# Shaping a nanobody interface on a RelE/StbE family toxin

The target is a bacterial addiction module toxin of the RelE/StbE family.

Target sequence: MGFSIRIKQSAAKALAGIDKKDRLRLVSAIDELAENPYRGSALKGDLTGLRRIRVGNYRVVYEIREGELIVLVVRIAHRREVYRR

Starting nanobody, numbered sequentially rather than by an antibody scheme: QLQLVESGGGLVQAGGSMRLSCAASGSSSFFYAGWHRQAPGKQRELVAAIDDDVTRYDDSVKGRFTISRDNTKNTVYLQMNSLKVEDTAVYYCARLQLRSGGWFTYWGQGTQVTVSS

Modelled complex:
């Protein structure tokens, strides 16, 4: 079995507030990270160690915990808000 | 603890149909389930996903596969029609479930689907 997905509670809360069509796109894209967690772009600066994928108007920020085989989703936000909060 | 049990796999002729089931024990609310498959020598891939009543499909199975759910039985189904040899794989159901600290993926043990020509 490859990587397991974990979505932090704060990111899960953001998902719950998103309409179900966009939420399905987001969650299925996150689920696909279990198969290839390195497909996202590596982030720099203060966000070093994190990666990002883009899903429509949303951004998913996550960490690969390779030793544990976990993909930890830490933030989900609309593209205009991902870095403000 | 949540356990997922897949059933319904087996051997089928090309052009045939088959229905997979994924039942969950230890009922708790969820809104996402996905069916993945892994063919020999290939990476596991998501083929169908459902959130409440909204569905998505990989292009390779659109029009042939239908994902659905029965909330009274806490069960997710994959109806597979017009099966092709290329559909041969182990099929896994996945479900994101709320736990302390967030959502966690749970996987079934898998069920083999073999499509013969």
């Amino acid at each position: 079995m490859g990587f397991s997905i974990r979505i932090k509670q704060s990111a899960a809360k953001a998902l719950a507030g998103i309409d179900k069509k966009d939420r399905l796109r987001l969650v299925s894209a996150i689920d696909e990270l279990a198969e290839n967690p390195y497909r996202g772009s590596a982030l720099k600066g203060d966000l070093t160690g994190l990666r990002r994928i883009r899903v429509g108007n949303y951004r998913v920020v996550y960490e690969i915990r390779e030793g544990e085989l976990i993909v930890l989703v830490v933030r989900i936000a609309h593209r205009r808000e991902v870095y403000r909060r | 603890q949540l356990q997922l049990v897949e059933s319904g796999g087996g051997l089928v002729q090309a052009g045939g149909s088959m229905r997979l089931s994924c039942a969950a024990s230890g009922s708790s609310s969820f809104f996402y389930a996905g069916w993945h498959r892994q063919a020999p020598g290939k990476q596991r891939e998501l083929v169908a996903a459902i959130d409440d009543d909204v569905t998505r499909y990989d292009d390779s199975v659109k029009g042939r596969f239908t994902i659905s759910r029965d909330n009274t039985k806490n069960t997710v189904y994959l109806q597979m029609n017009s099966l092709k040899v290329e559909d041969t794989a182990v099929y896994y159901c996945a479900r994101l479930q709320l736990r302390s600290g967030g959502w966690f993926t749970y996987w079934g043990q898998g069920t083999q689907v073999t499509v013969s020509s």

All structures and binding effects described here come from computation, not from measurement.

## The CDR loops against the target's helix and strand

Step 1 makes R56E in CDR2 and F104V in CDR3, and the variant scores below the starting design, our first reference. In that reference, binder Arg56 lies against target Leu24 and Arg25 and hydrogen-bonds to Ser28, while binder Phe104 rests on target Arg6. Glutamate would remove the repulsion from Arg25, yet the model cannot place the variant reliably, and the effects of the two mutations cannot be separated.

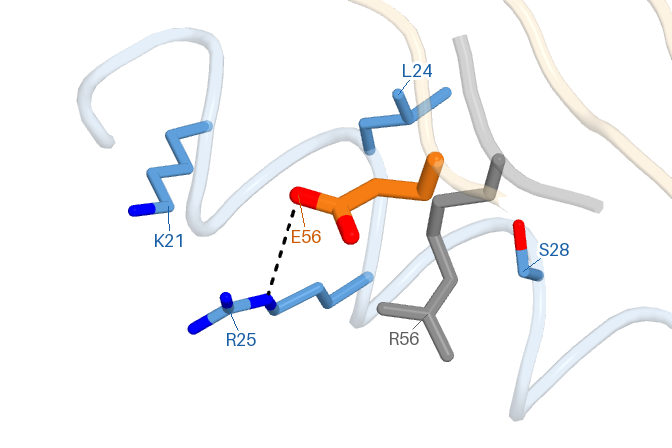
R56E near target Lys21, Leu24, Arg25 and Ser28, with the old side chain in gray, the new one in orange and target residues in blue. Here and below, any dashes link polar atoms that lie close in one sampled model; a bond that most other predictions lack is treated as absent in the text.

Step 2 tries G102E in CDR3, and predicted binding is reduced. Binder Gly102 only grazes target Ile7, Lys8 and Gln9. No dependable complex emerges with glutamate, so the contacts do not explain the loss.

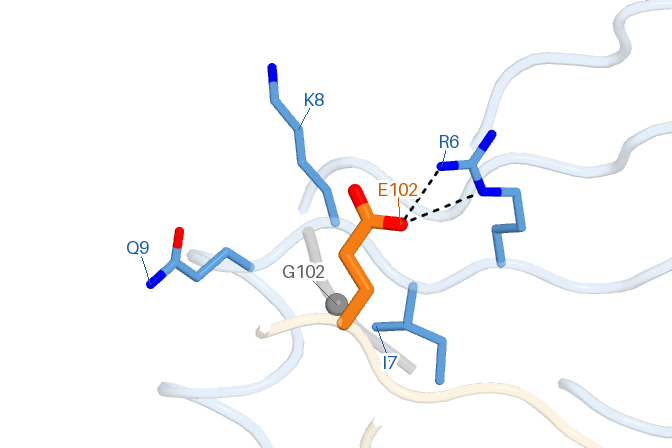
G102E beside target Arg6, Ile7, Lys8 and Gln9.

Step 3 combines Q97G, W103Y and F104V in CDR3, a set predicted to be harmful. Binder Gln97 has no consistent contact, but Trp103 pairs its backbone with target Ile7 and also touches target Ala12 and Leu15. The variant's position is uncertain. Shrinking two aromatic residues while adding a flexible glycine may unsettle the loop, though no single mutation can be blamed.

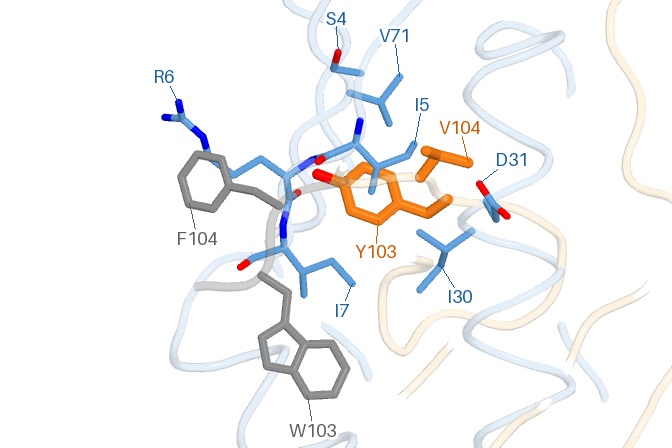
W103Y and F104V laid onto the reference pose, near target Ile5, Arg6 and Ile7.

Step 4 brings Y32F in CDR1 together with D51N and D53L in CDR2. By the model, this variant is less likely to bind. Binder Tyr32 hydrogen-bonds to target Asp31, and binder Asp51 and Asp53 form salt bridges with target Arg23 and Lys20, respectively. The mutations remove the hydroxyl and the charges behind those interactions. With no clear binding mode left, we cannot tell which loss matters.

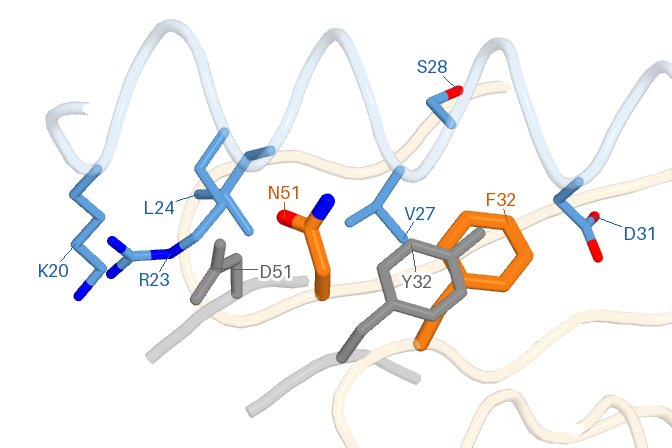
Y32F and D51N facing target Arg23, Leu24, Val27 and Asp31.

In step 5, F31Y in CDR1 and L96P in CDR3 together score below the reference. Binder Phe31 touches target Arg23, and binder Leu96 meets the hydrophobic target residues Ile7 and Val27. The variant finds no settled position, perhaps because proline shortens the side chain and constrains the backbone, although the new tyrosine may contribute. The starting design remains the reference.

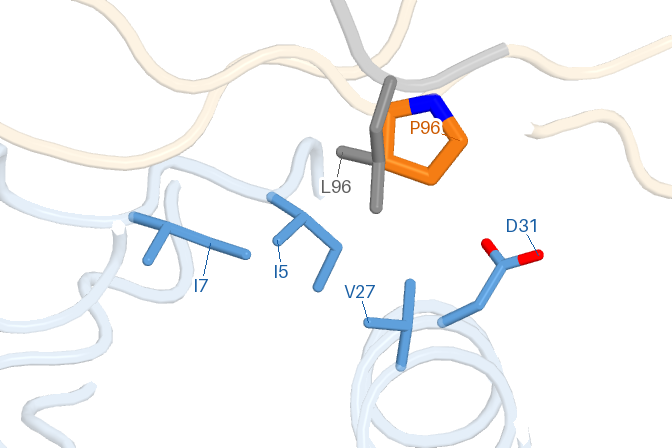
L96P laid onto the reference pose, with target Ile5, Ile7, Val27 and Asp31.

## CDR2 and the helix around target Leu24

Step 6, V54A in CDR2, is predicted to be harmless but brings no gain, and it is not kept. Binder Val54 touches target Lys20 and Leu24, whereas alanine reaches only Lys20. This position's contact with Leu24 therefore seems to contribute little.

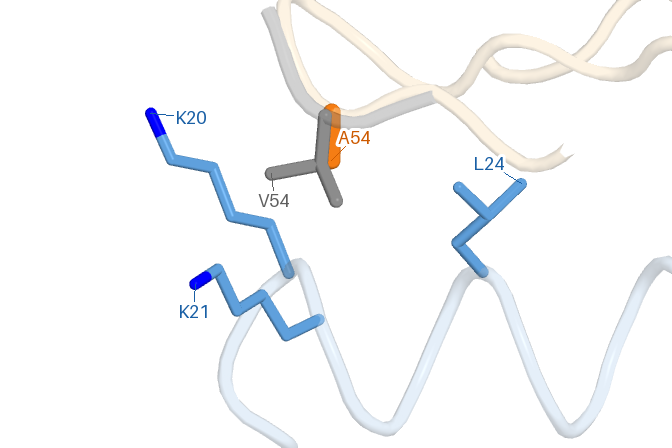
V54A beside target Lys20, Lys21 and Leu24.

Step 7 makes D51L in CDR2, and the modelled interface improves greatly. Binder Asp51 forms a salt bridge with target Arg23 and touches Leu24. Leucine lies against both and also reaches target Val27. Elsewhere, binder Leu46 gains a backbone hydrogen bond to target Glu35, and binder Asp52 loses its salt bridge to target Lys20. The likely lesson is that this patch of helix rewards hydrophobic cover more than charge pairing, since burying a carboxylate means stripping away its water. This variant becomes the reference.

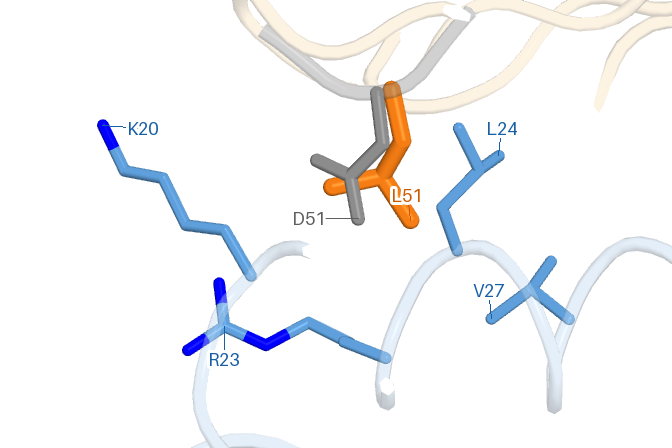
D51L with target Lys20, Arg23, Leu24 and Val27.

With A49T in CDR2, step 8 sharply reduces predicted binding. Binder Ala49 makes only light contact with target Leu24 and Ser28, and the threonine variant cannot be positioned with confidence. There may be too little room for a branched side chain.

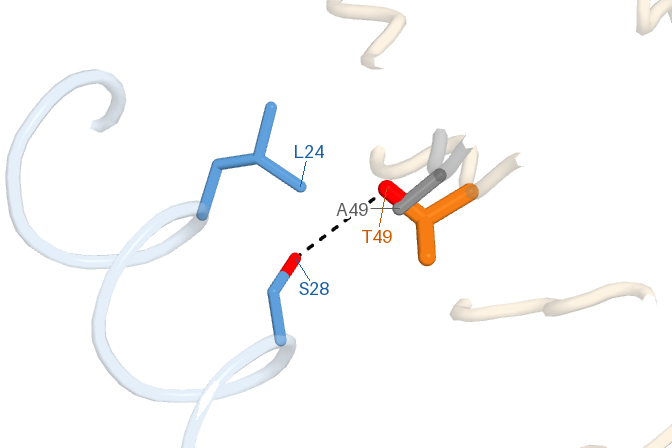
A49T next to target Leu24 and Ser28.

Step 9 changes all three CDRs with Y32F, V54W and G102K, and scores far below the reference. Phenylalanine cannot make the hydrogen bond from binder Tyr32 to target Asp31, tryptophan adds bulk beside target Lys20 and Leu24, and lysine brings positive charge near target Lys8. Any of these could explain why no convincing complex forms in the model.

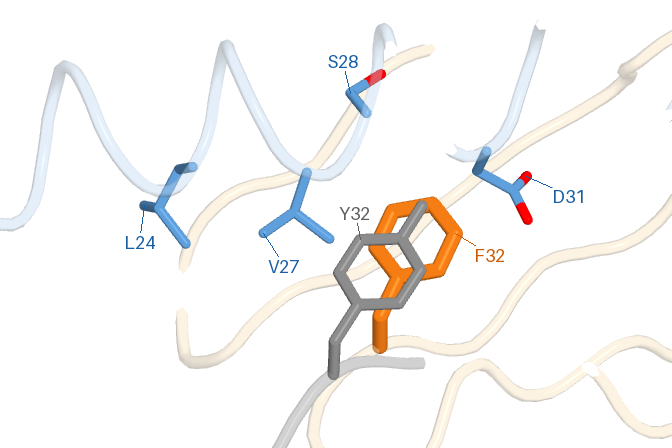
Y32F against target Leu24, Val27, Ser28 and Asp31.

## CDR3 around target Arg6

Step 10 introduces R99D and G102D in CDR3, and predicted binding is improved. Binder Arg99 has no lasting contact and Gly102 hardly any, but each aspartate forms a salt bridge with target Arg6. Asp102 also lies along target Arg6, Ile7 and Lys8 and hydrogen-bonds to the backbone of Gln9, while binder Trp103 loses contact with target Ala12.

Both mutations enter the reference, and they share the credit. Negative charge plausibly suits this basic stretch, but step 2 shows that an acid at position 102 is not always enough. Aspartate's shorter reach, or the accompanying replacement of Arg99, may matter.

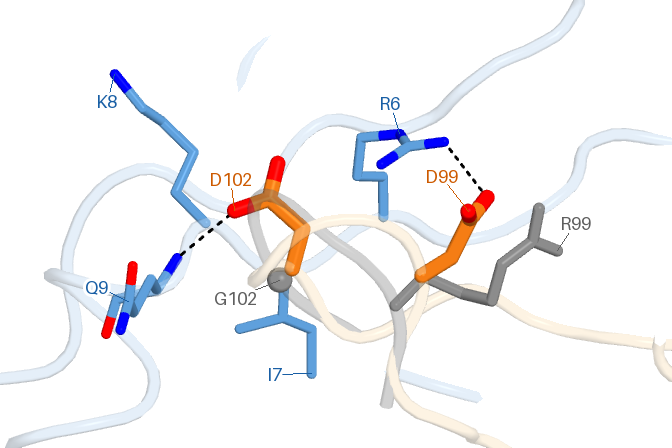
G102D and R99D with target Arg6, Ile7, Lys8 and Gln9.

Step 11 applies I50L in CDR2 with D99G and D102S, making the design much less likely to bind, by the model. Binder Ile50 only brushes target Leu24, whereas the aspartates supply the charge pairing with target Arg6. Losing that pairing is a reasonable explanation, though there is no trustworthy structure and I50L is not tested alone.

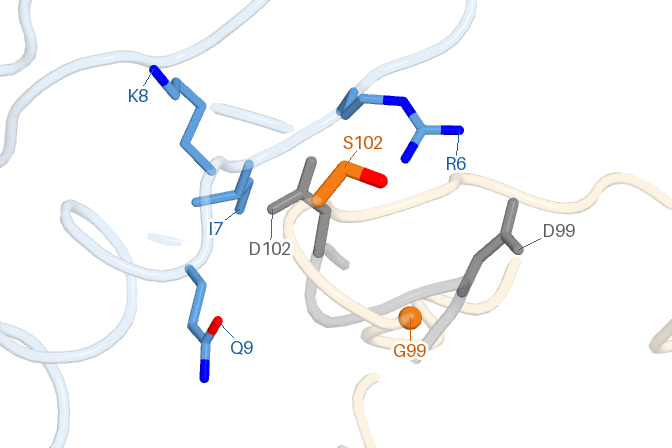
D102S and D99G laid onto the reference pose, beside target Arg6 through Gln9.

Step 12 pairs L51P with D102Q, and the modelled interface deteriorates severely. Proline replaces the binder leucine covering target Arg23, Leu24 and Val27, and neutral glutamine cannot form a salt bridge with target Arg6. The variant has no well-defined placement, and either mutation could be responsible.

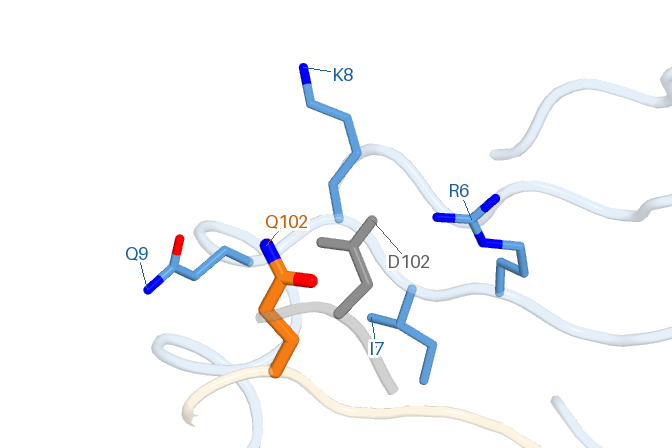
D102Q near target Arg6, Ile7, Lys8 and Gln9.

Step 13 tests W103Y alone, leaving predicted binding essentially unchanged. Tyrosine keeps the backbone hydrogen bond and the packing with target Ile7, and adds a contact with target Ala12. Either aromatic ring appears to serve, which suggests that W103Y alone does not account for step 3. The reference keeps Trp103.

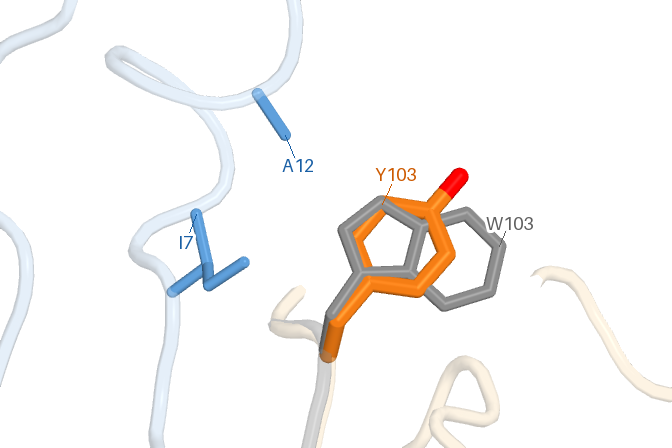
W103Y with target Ile7 and Ala12.

## CDR2 along the helix from target Lys20 to Ser28

Step 14, V54E, is predicted to be helpful and joins the reference. Glutamate keeps valine's contacts with target Lys20 and Leu24 and extends to Lys21. No salt bridge appears, but a longer, acidic side chain plausibly suits this lysine-rich end of the helix.

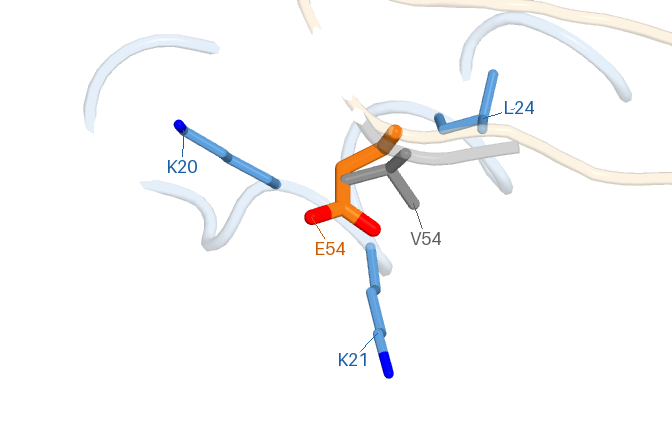
V54E facing target Lys20, Lys21 and Leu24.

Step 15 makes A49D, which scores far below the reference. Binder Ala49 sits at the edge of contact with target Leu24 and Ser28, and the aspartate variant yields no reliable complex. As with threonine in step 8, a larger and more polar side chain is poorly tolerated, suggesting a confined site. A residue with little contact is not necessarily free to change.

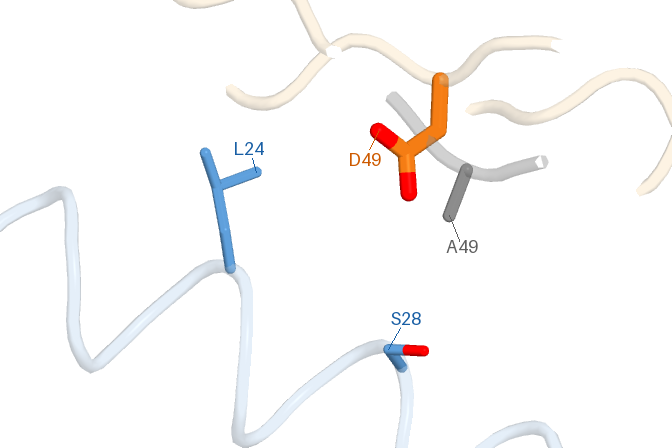
A49D next to target Leu24 and Ser28.

## The CDR3 strand and the neighbouring loops

In step 16, T105I in CDR3 reduces predicted binding. Binder Thr105 touches target Ser4 and Ile5, pairs backbone to backbone with Ile5, and also bonds to that backbone through its side chain. Isoleucine keeps the pairing but loses the side-chain bond and the Ser4 contact, and it sets a nonpolar group against target Asp31. Binder Trp107 gains contact with target Ala34, while binder Leu96 loses target Ile5. The position seems to prefer a side chain that can hydrogen-bond.

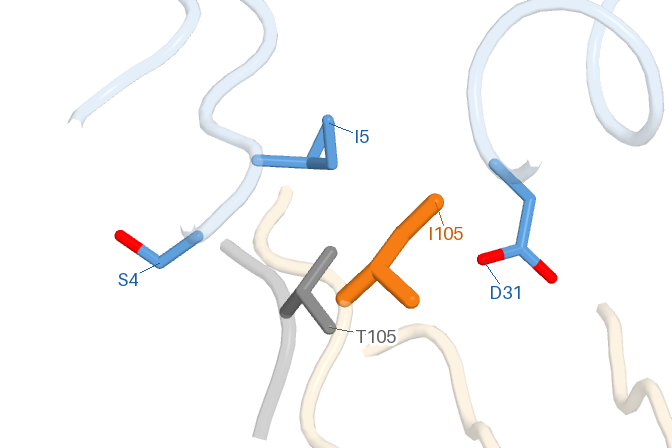
T105I with target Ser4, Ile5 and Asp31.

Step 17 combines F31L and Y32R in CDR1 with I50M in CDR2, and is predicted to be very harmful. In the reference, binder Phe31 touches target Val27, and binder Tyr32 spans target Leu24, Val27, Ser28 and Asp31. Binder Ile50 is marginal to the interface. The model cannot settle on a complex, possibly because the helix loses its aromatic cover, but the mutations are not separated.

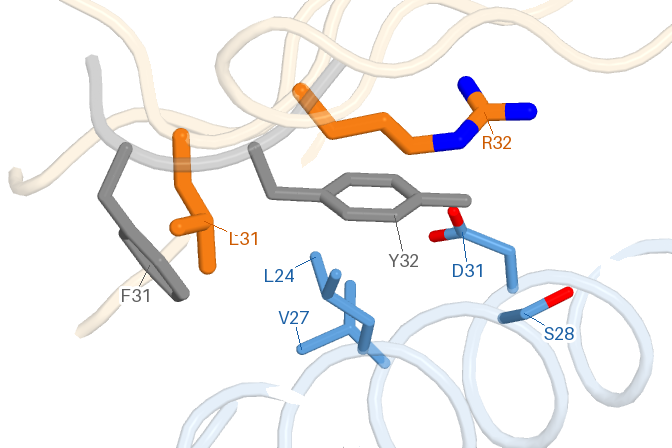
Y32R and F31L facing target Leu24, Val27, Ser28 and Asp31.

Step 18 makes W103Y, F104V and T105Q in CDR3, and the variant scores above the reference and replaces it. Binder Tyr103 retains the backbone bond to target Ile7 and the contact with Ala12. Binder Val104 still touches target Arg6 but gives up phenylalanine's contacts with Ser4 and Ile70. Binder Gln105 no longer touches target Ser4, but it preserves the hydrogen bonding to Ile5 and adds a bond to Asp31. Binder Trp107 also gains a hydrogen bond to target Ser4.

Glutamine thus links the target's strand and helix, offering Asp31 a polar partner where isoleucine did not. That is a plausible source of the gain, although T105Q is not tested alone.

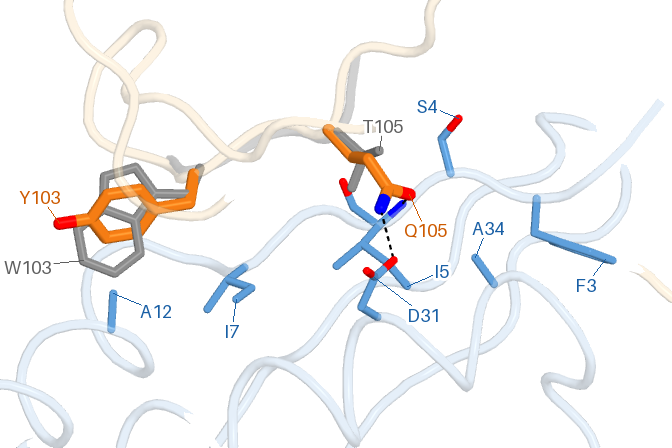
T105Q and W103Y with target Ser4, Ile5, Ile7, Ala12 and Asp31.

Step 19 pairs E54V in CDR2 with G101D in CDR3, and predicted binding is greatly reduced. Valine touches the same target residues as glutamate, namely Lys20, Lys21 and Leu24, and binder position 101 still only skims target Gln9. Elsewhere, binder Arg56 loses contact with target Arg25, and binder Trp107 loses its bond to target Ser4. Reversing step 14 probably contributes, but the contacts at the mutated positions do not explain so large a drop.

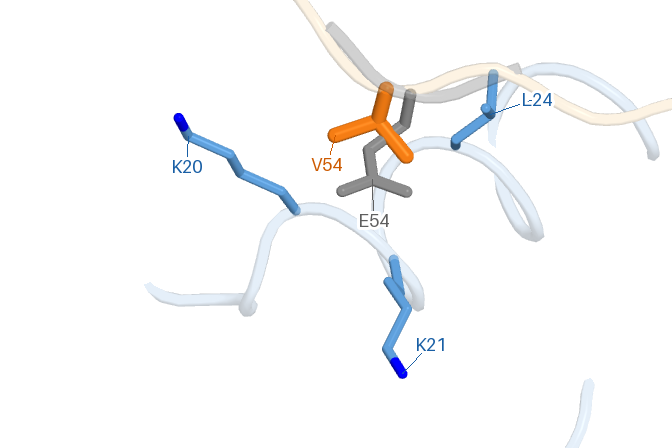
E54V beside target Lys20, Lys21 and Leu24.

## The interface as a whole

The best design is the reference from step 18, carrying D51L, V54E, R99D, G102D, W103Y, F104V and T105Q. It scores far above the starting nanobody, and its interface is predicted with confidence.

Final sequence: QLQLVESGGGLVQAGGSMRLSCAASGSSSFFYAGWHRQAPGKQRELVAAILDDETRYDDSVKGRFTISRDNTKNTVYLQMNSLKVEDTAVYYCARLQLDSGDYVQYWGQGTQVTVSS

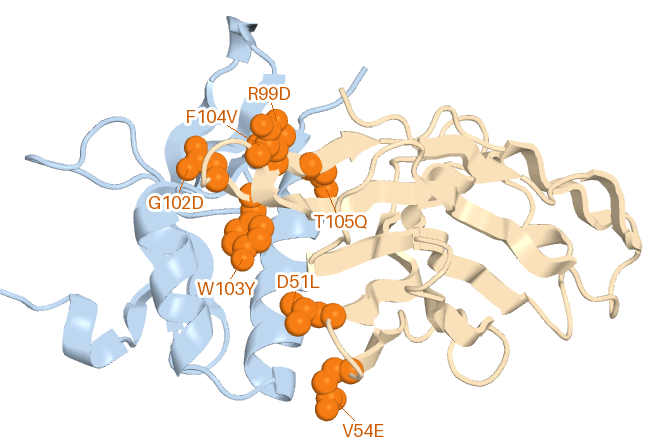
The final complex, with the target in pale blue, the binder in pale orange and side chains that differ from the start as orange spheres.

On the target's helix, the predictions favor hydrophobic cover over Leu24 and Val27, most clearly from a leucine at binder position 51. Binder Phe31 and Tyr32 add aromatic surface, with the tyrosine also bonding to target Asp31. At the basic end of the helix, acidic binder residues at 52, 53 and 54 face target Lys20, Lys21 and Arg23.

On the target's strand, the predictions favor backbone pairing from binder positions 103 and 105 to target Ile7 and Ile5, with tryptophan or tyrosine at 103 and a hydrogen-bonding side chain such as glutamine at 105. Aspartates at binder 99 and 102 are favored as a pair, although only Asp102 holds a salt bridge to target Arg6 in the final model.

The predictions argue against threonine or aspartate in place of binder Ala49, against isoleucine at 105 and, at least in the starting design, against glutamate at 102. With less certainty, because these mutations come in groups, they also disfavor proline at 51 or 96, replacing Tyr32, and removing the acidic residues of CDR3.